User: What kind of surface does this binder cover on its target, the DUF3850 domain-containing protein from Lonsdalea? These are the sequences to start from.
Target: MTVRIHQMKMSSACFNAVELGKQRAVPVDGELGCEVGDVLSLREWSIGSNFSGRECAAVITHILIVSDILPMSGNKIPDYWVMLSIRPLTKTQLVEYVLNGGGE
Starting nanobody: QVQLVESGGGLVQPGGRLRLSCAASGFNFRLTDMQWYRQSPGTERELVAAILHGAFPADYGDSVKGRFTISRDNAKTTVYLEMNSLKPEDTATYYCSADQFDKEYWGRGTQVTVSS

Predicted structure:
């Protein structure tokens, strides 16, 4: 089976933190349907520069469902959020990961 | 089909406030990046505000930063543009846009006129 890739725009501040390995978690809407082993393709974007051309990839290593650990109001049906634990991939590592069907 | 319907435009005095709405349908709104553009006659469209899907900060063009606020309501599939401290230079047709990477969708626009 092929590796699933989710493209996302990311602000410069967040992109820099992820690229430098300082941010290893990414919050997303659970509707995205991410699974462990999927790849995020993060593309730096801003209004001033549109896509800068900078892009990085990360494999999802763990998924925390945020609603499982937060109190919920009885009067509210919140959108649920997930926190994706990620491991950045170099360009070479990404190619190898995809060709090997996600490390198998 | 994708539909984007802007509303809330009008005539306002300098220093005034307006709130634009964009009702969206026909696509997965929660997973779509939403934007506001504006265009004055004789100029190219200017991207003024963007709100990405997910938990990332909104972004603004330099000309409106600090005065405009973009927000979204996923339950109502609606994006808003709160415009404060309006200037004559903000006079334009404002367009809502949906970005799905390979396709961009556009509304028909709503006119904002700032005049004393």
């Amino acid at each position: 089976m092929t590796v699933r890739i989710h493209q996302m725009k990311m602000s410069s501040a967040c992109f820099n933190a992820v690229e430098l390995g300082k941010q290893r978690a990414v919050p997303v809407d659970g509707e995205l349907g991410c699974e462990v082993g999927d790849v995020l393709s993060l593309r730096e974007w801003s209004i001033g520069s549109n896509f800068s051309g900078r892009e990085c990839a990360a494999v999802i290593t763990h998924i925390l469902i945020v609603s499982d650990i937060l109190p919920m109001s009885g009067n509210k049906i919140p959108d649920y959020w997930v926190m994706l634990s990620i491991r950045p991939l170099t360009k070479t590592q990404l190619v190898e990961y995809v060709l090997n069907g996600g490390g198998e | 089909q994708v539909q984007l319907v802007e509303s809330g435009g009008g005539l306002v005095q300098p220093g005034g406030r307006l709130r634009l709405s964009c009702a969206a349908s026909g696509f997965n709104f929660r997973l779509t990046d939403m934007q506001w553009y504006r265009q004055s006659p004789g100029t190219e469209r200017e991207l003024v505000a963007a709100i990405l899907h997910g938990a990332f900060p909104a972004d603004y063009g330099d000309s409106v930063k600090g005065r405009f606020t973009i927000s979204r309501d996923n339950a109502k599939t609606t994006v808003y543009l709160e415009m404060n401290s309006l200037k004559p230079e903000d006079t334009a047709t404002y367009y809502c846009s949906a970005d799905q990477f390979d396709k961009e969708y556009w509304g028909r626009g709503t006119q904002v006129t700032v005049s004393s």

Expert: It covers a mostly greasy patch with charges set into it. Numbering each chain sequentially as shown, the target offers Met8, Pro27, Trp45, Ile47, Phe51 and Trp81 as nonpolar ground, with Lys9 supplying positive charge and Asp29 and Glu31 negative charge. On the binder, Asp33 in CDR1 and Asp99 in CDR3 both form salt bridges with the target's Lys9, while Arg30 in CDR1 pairs with its Asp29. CDR2 lies along the nonpolar ground, and Asp59 there hydrogen-bonds to the backbone of the target's Ile47. The structures and the binding outcomes alike are computed; nothing here has been measured.

User: Start with CDR2. The binder's Phe56 rests against the target's Met8 and Met10. Take Phe56→Gly: is predicted binding to the target diminished in this variant?

Expert: Yes, diminished, so the starting design remains the current lead. The model does not place the variant with confidence, so its new contacts can't be read. A likely reason is that glycine has no side chain to offer the two methionines, where phenylalanine has a large nonpolar ring.

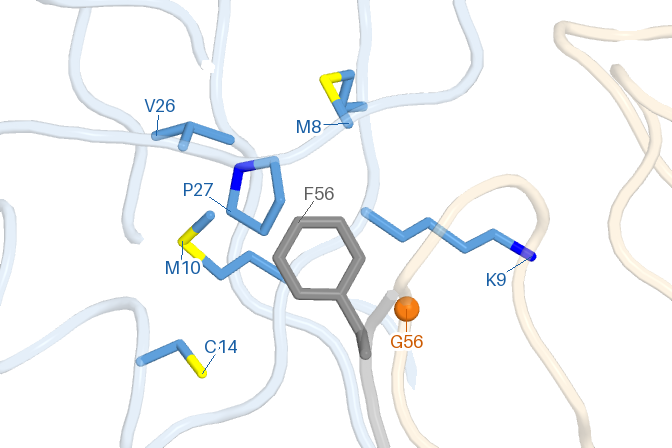
Phe56→Gly, with the variant laid onto the earlier design's pose: old side chain gray, new residue orange, and target residues including Met8, Met10 and Pro27 blue. Here and below, any dashes link polar atoms that lie close in one sampled model; a bond that most other predictions lack is treated as absent in the text.

User: Next door, Ala55 touches the target's Pro27 and Trp81. What's the likely effect of Ala55→Pro?

Expert: Likely a gain in binding, and this variant becomes the current lead. Pro55 keeps both contacts and adds the target's Val28. Elsewhere, the binder's Arg30 gains contacts with Asp29, Glu31 and Tyr80, while Leu52 loses Trp45 and Phe56 loses Met10. Proline's larger nonpolar surface probably suits this spot better than alanine's single methyl.

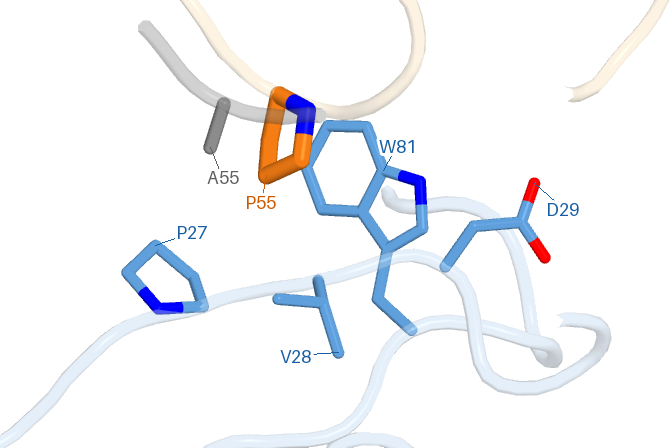
Ala55→Pro beside the target's Pro27, Val28, Asp29 and Trp81.

User: Ala58, also in CDR2, has no steady contact with the target. Real talk, is Ala58→Pro bad news for predicted binding?

Expert: No, it's neutral news, and the current lead stays as it is. Pro58 makes no steady contact either. The model does lose the hydrogen bond from the binder's Asp59 to the backbone of the target's Ile47, which might be expected to cost something. The contacts don't explain why it doesn't.

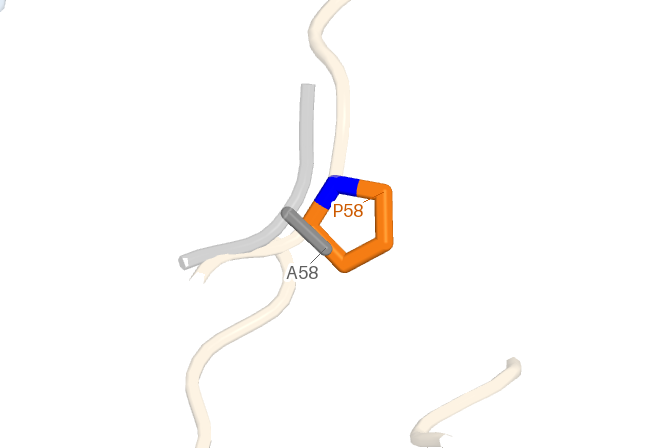
Ala58→Pro, with no target residue close enough to be drawn.

User: Now His53 in CDR2, which only grazes the target's Leu32. True or false: with His53→Met, the binder is predicted to bind the target less well than the current lead.

Expert: False; it is predicted to bind better, and it takes over as the current lead. The new contact is just as slight, now with the target's Met8, and Pro55 loses its touch on Val28. So the contact list doesn't account for the gain. A tentative reading is that methionine's nonpolar chain suits this greasy neighborhood better than the more polar histidine.

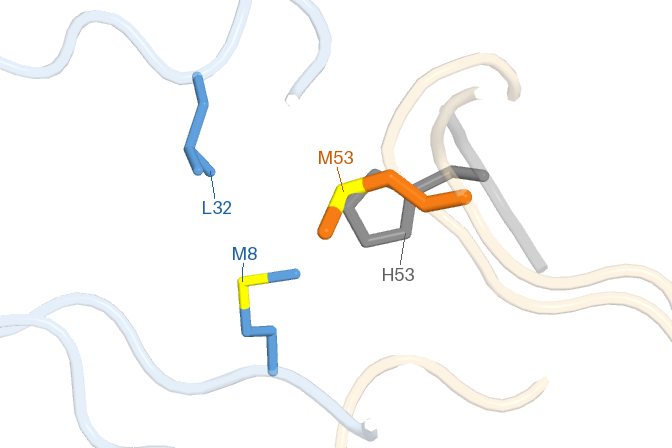
His53→Met near the target's Met8 and Leu32.

User: Over in CDR3, Phe101 lies against the target's Gln7 and Arg43 in the current lead. Is modelled binding diminished in the Phe101→Gly variant?

Expert: No, it is undiminished, though not improved either, so the current lead is kept. Gly101 has no steady contact with the target, and the binder's Phe56 also loses its contact with Pro27. Those losses look costly on paper, and the contacts don't explain the level result. Perhaps this ring contributes less than its size suggests.

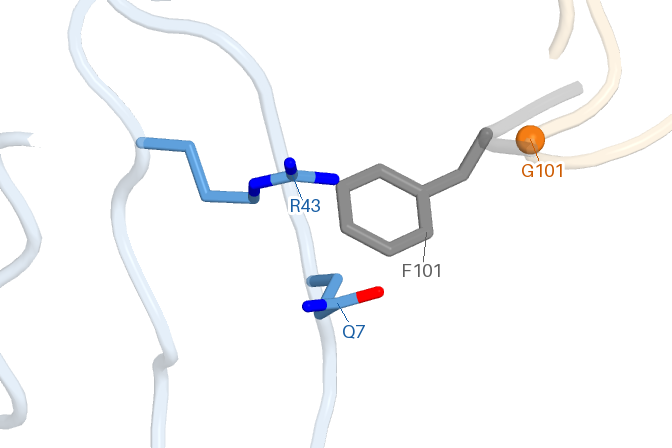
Phe101→Gly near the target's Gln7 and Arg43.

User: Back to Pro55, which sits on the target's Pro27 and Trp81. What's the likely effect of Pro55→Ile?

Expert: Likely a large loss in binding, so Pro55 stays in the current lead. Yet Ile55 still touches both Pro27 and Trp81, and nearby Met53 and Phe56 even pick up Met8 and Met10, with Phe56 giving up Pro27. Contacts alone don't explain the drop. Nonpolar bulk is evidently not enough here, and proline's rigid ring may be part of what matters.

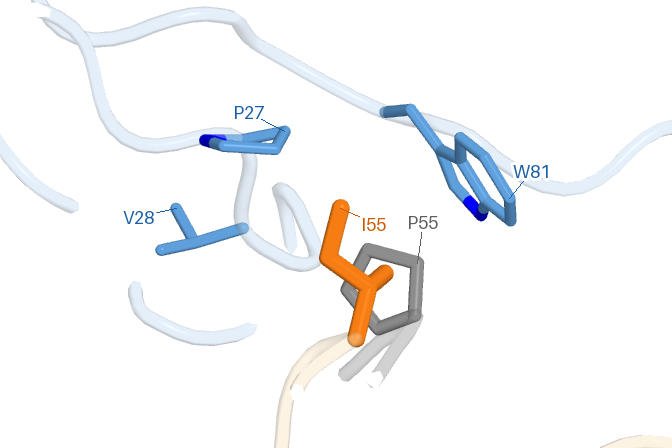
Pro55→Ile beside the target's Pro27, Val28 and Trp81.

User: And a charged residue in the same place? Real talk, is Pro55→Arg bad news for predicted binding?

Expert: Yes, binding is expected to suffer badly, and the current lead is unchanged. The variant's placement on the target is too uncertain to read contacts from. A plausible factor is that arginine puts a long, charged chain where proline had met the nonpolar faces of Pro27 and Trp81.

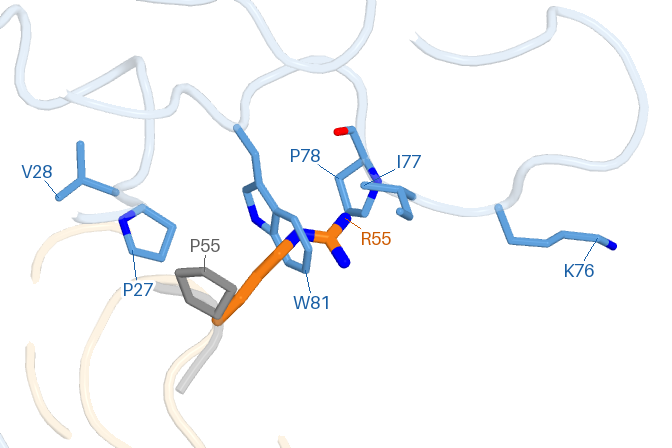
Pro55→Arg, with the variant laid onto the earlier design's pose, near the target's Pro27, Val28, Lys76 and Trp81.

User: Asp99 in CDR3 holds a salt bridge with the target's Lys9. True or false: with Asp99→Trp, the binder is predicted to bind less well than the current lead.

Expert: True, and by a wide margin, so Asp99 is retained. Trp99 lies against the target's Lys9 and Phe51, and the binder's Gln35 gains a hydrogen bond to Lys9. The likely trouble is charge: tryptophan adds surface but has no negative charge to pair with the lysine.

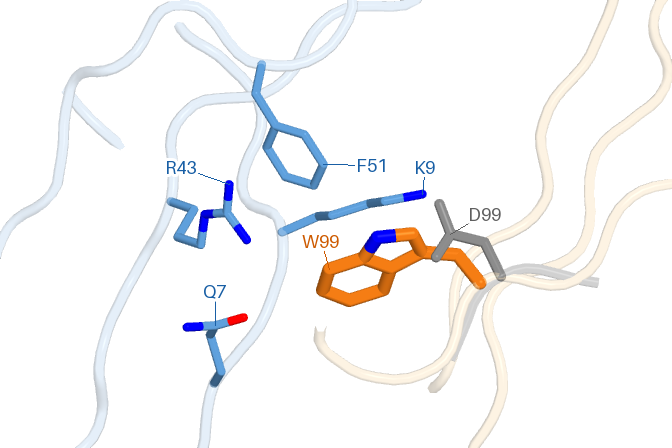
Asp99→Trp near the target's Gln7, Lys9, Arg43 and Phe51.

User: In CDR1, Leu31 touches the target's Asp29, Glu31 and Leu32. Is computed binding diminished in the Leu31→Ile variant?

Expert: No, it is enhanced, and this variant becomes the current lead. Ile31 keeps Glu31 and Leu32 but drops Asp29. Around it, the binder's Asn28 gains contact with Glu31, and Met53 now reaches Val28 and Asp29. Leucine and isoleucine are equally greasy and equal in size, so the difference may lie in shape, with isoleucine branching closer to the backbone.

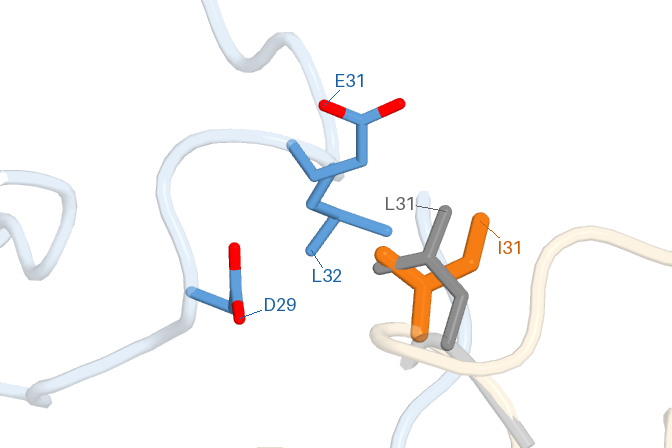
Leu31→Ile beside the target's Asp29, Glu31 and Leu32.

User: Ala50 in CDR2 is tucked against the target's Trp45 and Ile47. What's the likely effect of Ala50→Val?

Expert: Likely a loss in binding, so the current lead keeps Ala50. Val50 still meets Trp45 but no longer Ile47, and Asp59 loses its hydrogen bond to the backbone of Ile47. That bond also vanished in the Ala58→Pro variant at no predicted cost, so it can't be the whole story. Valine's extra bulk may simply be a poor fit here.

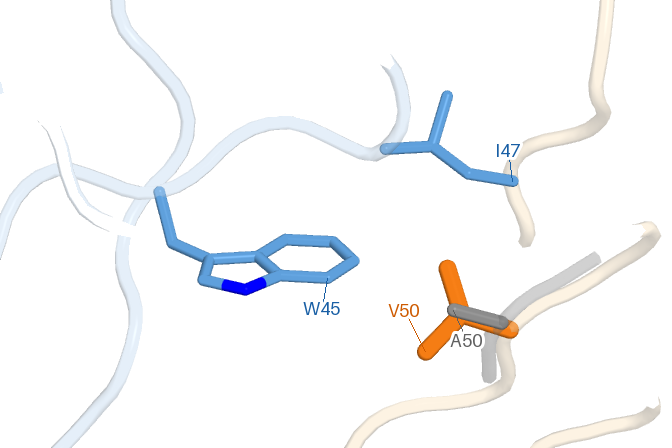
Ala50→Val beside the target's Trp45 and Ile47.

User: Gly54, between Met53 and Pro55, just brushes the target's Asp29. Real talk, is Gly54→Leu bad news for predicted binding?

Expert: No, it's neutral news, and the current lead carries on unchanged. Leu54 does find the target's Met8 and Met10, and Phe56 gains Cys14. But Met53 trades Val28 and Asp29 for Leu32, and Asp33 loses some of its contact with Lys9. The new nonpolar contacts are probably offset by those lost nearby.

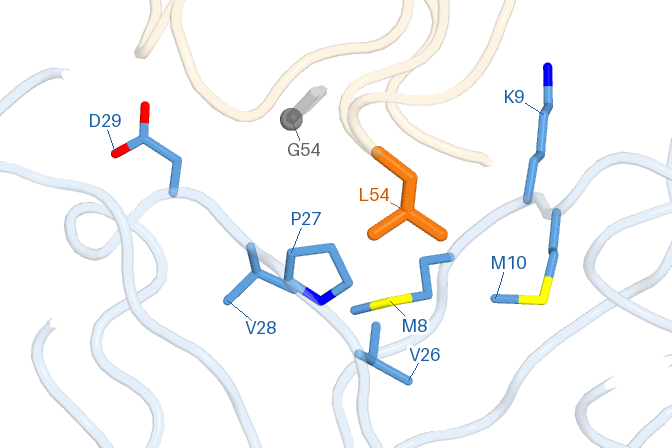
Gly54→Leu near the target's Met8, Met10, Pro27 and Asp29.

User: Try Ala58→Pro again, now that Met53 and Ile31 are in place. Residue 58 still has no steady contact. True or false: the binder is predicted to bind less well than the current lead.

Expert: False; it is expected to bind just as well, though no better, so Ala58 stays. Pro58 also lacks steady contact with the target, and this time no other contact is lost. A position that doesn't touch the target plausibly has little direct say in binding.

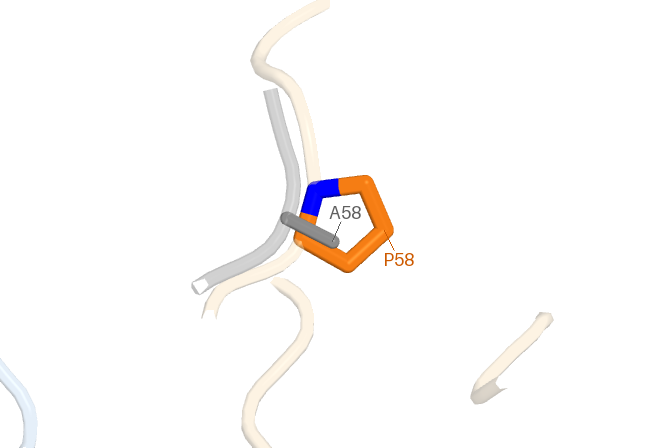
Ala58→Pro in the design carrying Ile31, with no target residue close enough to be drawn.

User: Pro55 has faced isoleucine and arginine, but not a negative charge. It still touches the target's Pro27 and Trp81. Is predicted binding diminished in the Pro55→Glu variant?

Expert: Yes, sharply diminished, and Pro55 remains in the current lead. Glu55 makes no steady contact with the target, and Met53 loses both Val28 and Asp29. Glutamate's charge is probably a poor match for the nonpolar surfaces of Pro27 and Trp81.

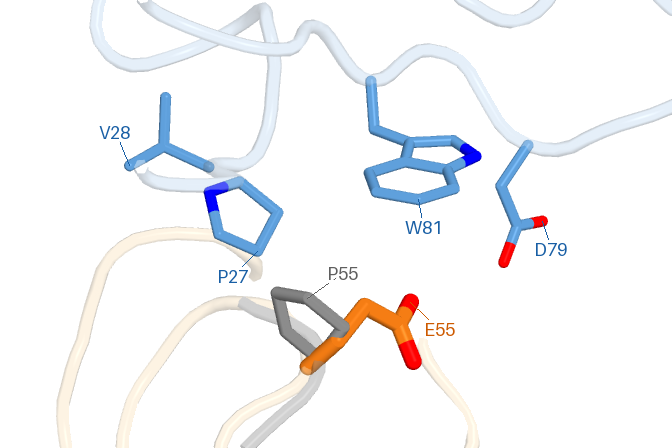
Pro55→Glu near the target's Pro27, Val28, Asp79 and Trp81.

User: Return to Asp99 and its salt bridge with the target's Lys9. Tyrosine is aromatic like tryptophan, but carries a hydroxyl. What's the likely effect of Asp99→Tyr?

Expert: Likely a loss in binding, so Asp99 is kept once more. Tyr99 touches Lys9 and Phe51 and gains a hydrogen bond to the target's Arg43, but Phe101 loses Met8, Lys9 and Phe51. As with tryptophan, the missing negative charge opposite Lys9 is the likeliest reason.

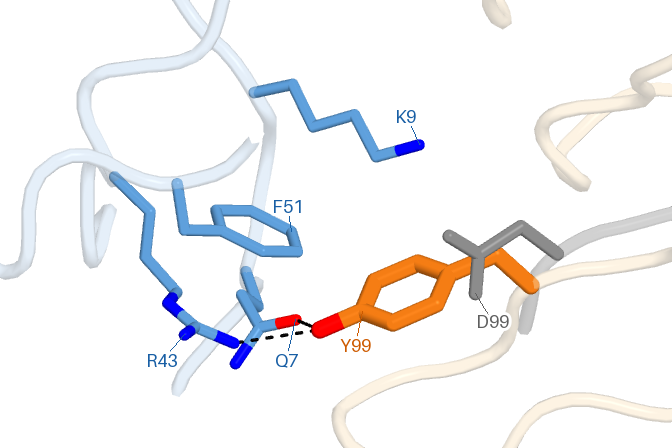
Asp99→Tyr near the target's Gln7, Lys9, Arg43 and Phe51.

User: Met53 now touches the target's Val28 and Asp29. Real talk, is Met53→Val bad news for predicted binding?

Expert: Yes, binding is predicted to suffer, and the current lead keeps Met53. Val53 touches Leu32 instead. Phe56 shifts from Pro27 to Met10 and Cys14, Pro55 loses Trp81, and Asp33 loses some contact with Lys9. Valine is nonpolar too, but shorter, so it probably can't cover the same ground.

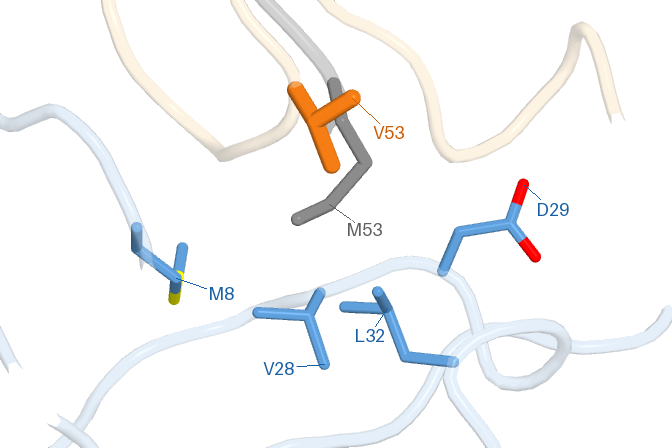
Met53→Val near the target's Met8, Val28, Asp29 and Leu32.

User: Glu104 in CDR3 has no steady contact with the target. True or false: with Glu104→Asp, the binder is predicted to bind less well than the current lead.

Expert: False; it is predicted to bind just as well, with no gain to carry forward. Asp104 has no steady contact either. The charge is the same and the side chain only slightly shorter, so little change is unsurprising.

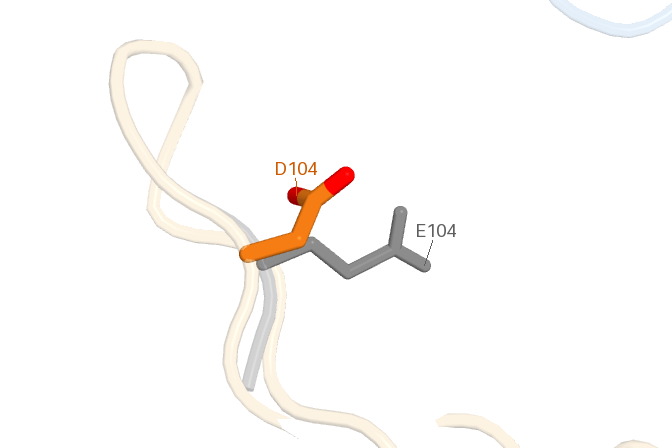
Glu104→Asp, with no target residue close enough to be drawn.

User: In CDR1 again, Ile31 touches the target's Glu31 and Leu32. What's the likely effect of Ile31→Val?

Expert: Likely no real change in binding, so Ile31 stays. Val31 keeps both contacts, although Asn28 loses its hydrogen bond and packing against Glu31. Valine shares isoleucine's branching near the backbone, which may be why it is predicted to serve equally well.

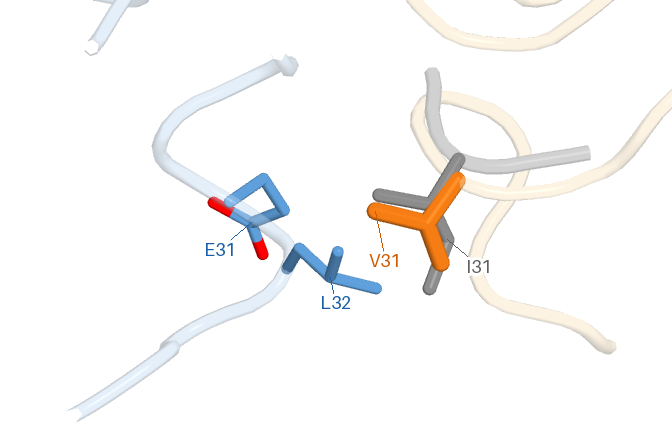
Ile31→Val beside the target's Glu31 and Leu32.

User: Which design comes out on top, and what does this target want from a binder?

Expert: The best is the current lead, which carries Ile31, Met53 and Pro55. It is predicted to bind far better than the starting design, though its modelled interface earns only moderate confidence.
Final nanobody: QVQLVESGGGLVQPGGRLRLSCAASGFNFRITDMQWYRQSPGTERELVAAILMGPFPADYGDSVKGRFTISRDNAKTTVYLEMNSLKPEDTATYYCSADQFDKEYWGRGTQVTVSS

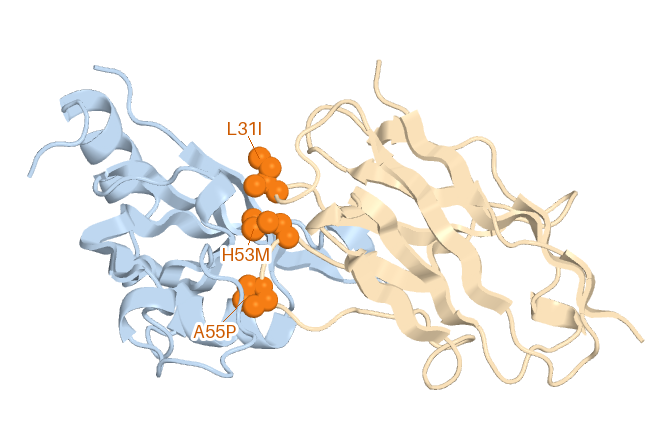
The whole final complex, with the target pale blue, the binder pale orange, and the side chains that differ from the start shown as orange spheres.

The predictions favor a negative charge at position 99, facing the target's Lys9; neither aromatic replacement makes up for it. Asp33 also pairs with Lys9, and Arg30 with Asp29, so both are sensible to keep, though neither was varied. Position 55 favors proline against Pro27 and Trp81: alanine is weaker, and isoleucine, arginine and glutamate are far worse. Position 53 favors methionine over histidine or valine. Position 31 favors isoleucine or valine over leucine, beside Glu31 and Leu32.

At position 50, small alanine is favored over valine near Trp45 and Ile47. Position 56 needs more than glycine, and phenylalanine serves, though no other side chain was tried. Phe101 looks rich in contacts, yet glycine there carries no predicted penalty, so its contacts shouldn't be taken as proof of importance. Positions 54, 58 and 104 tolerate the replacements tried. Above all, avoid charge at position 55, lost charge at 99, and the assumption that a longer list of contacts means stronger predicted binding.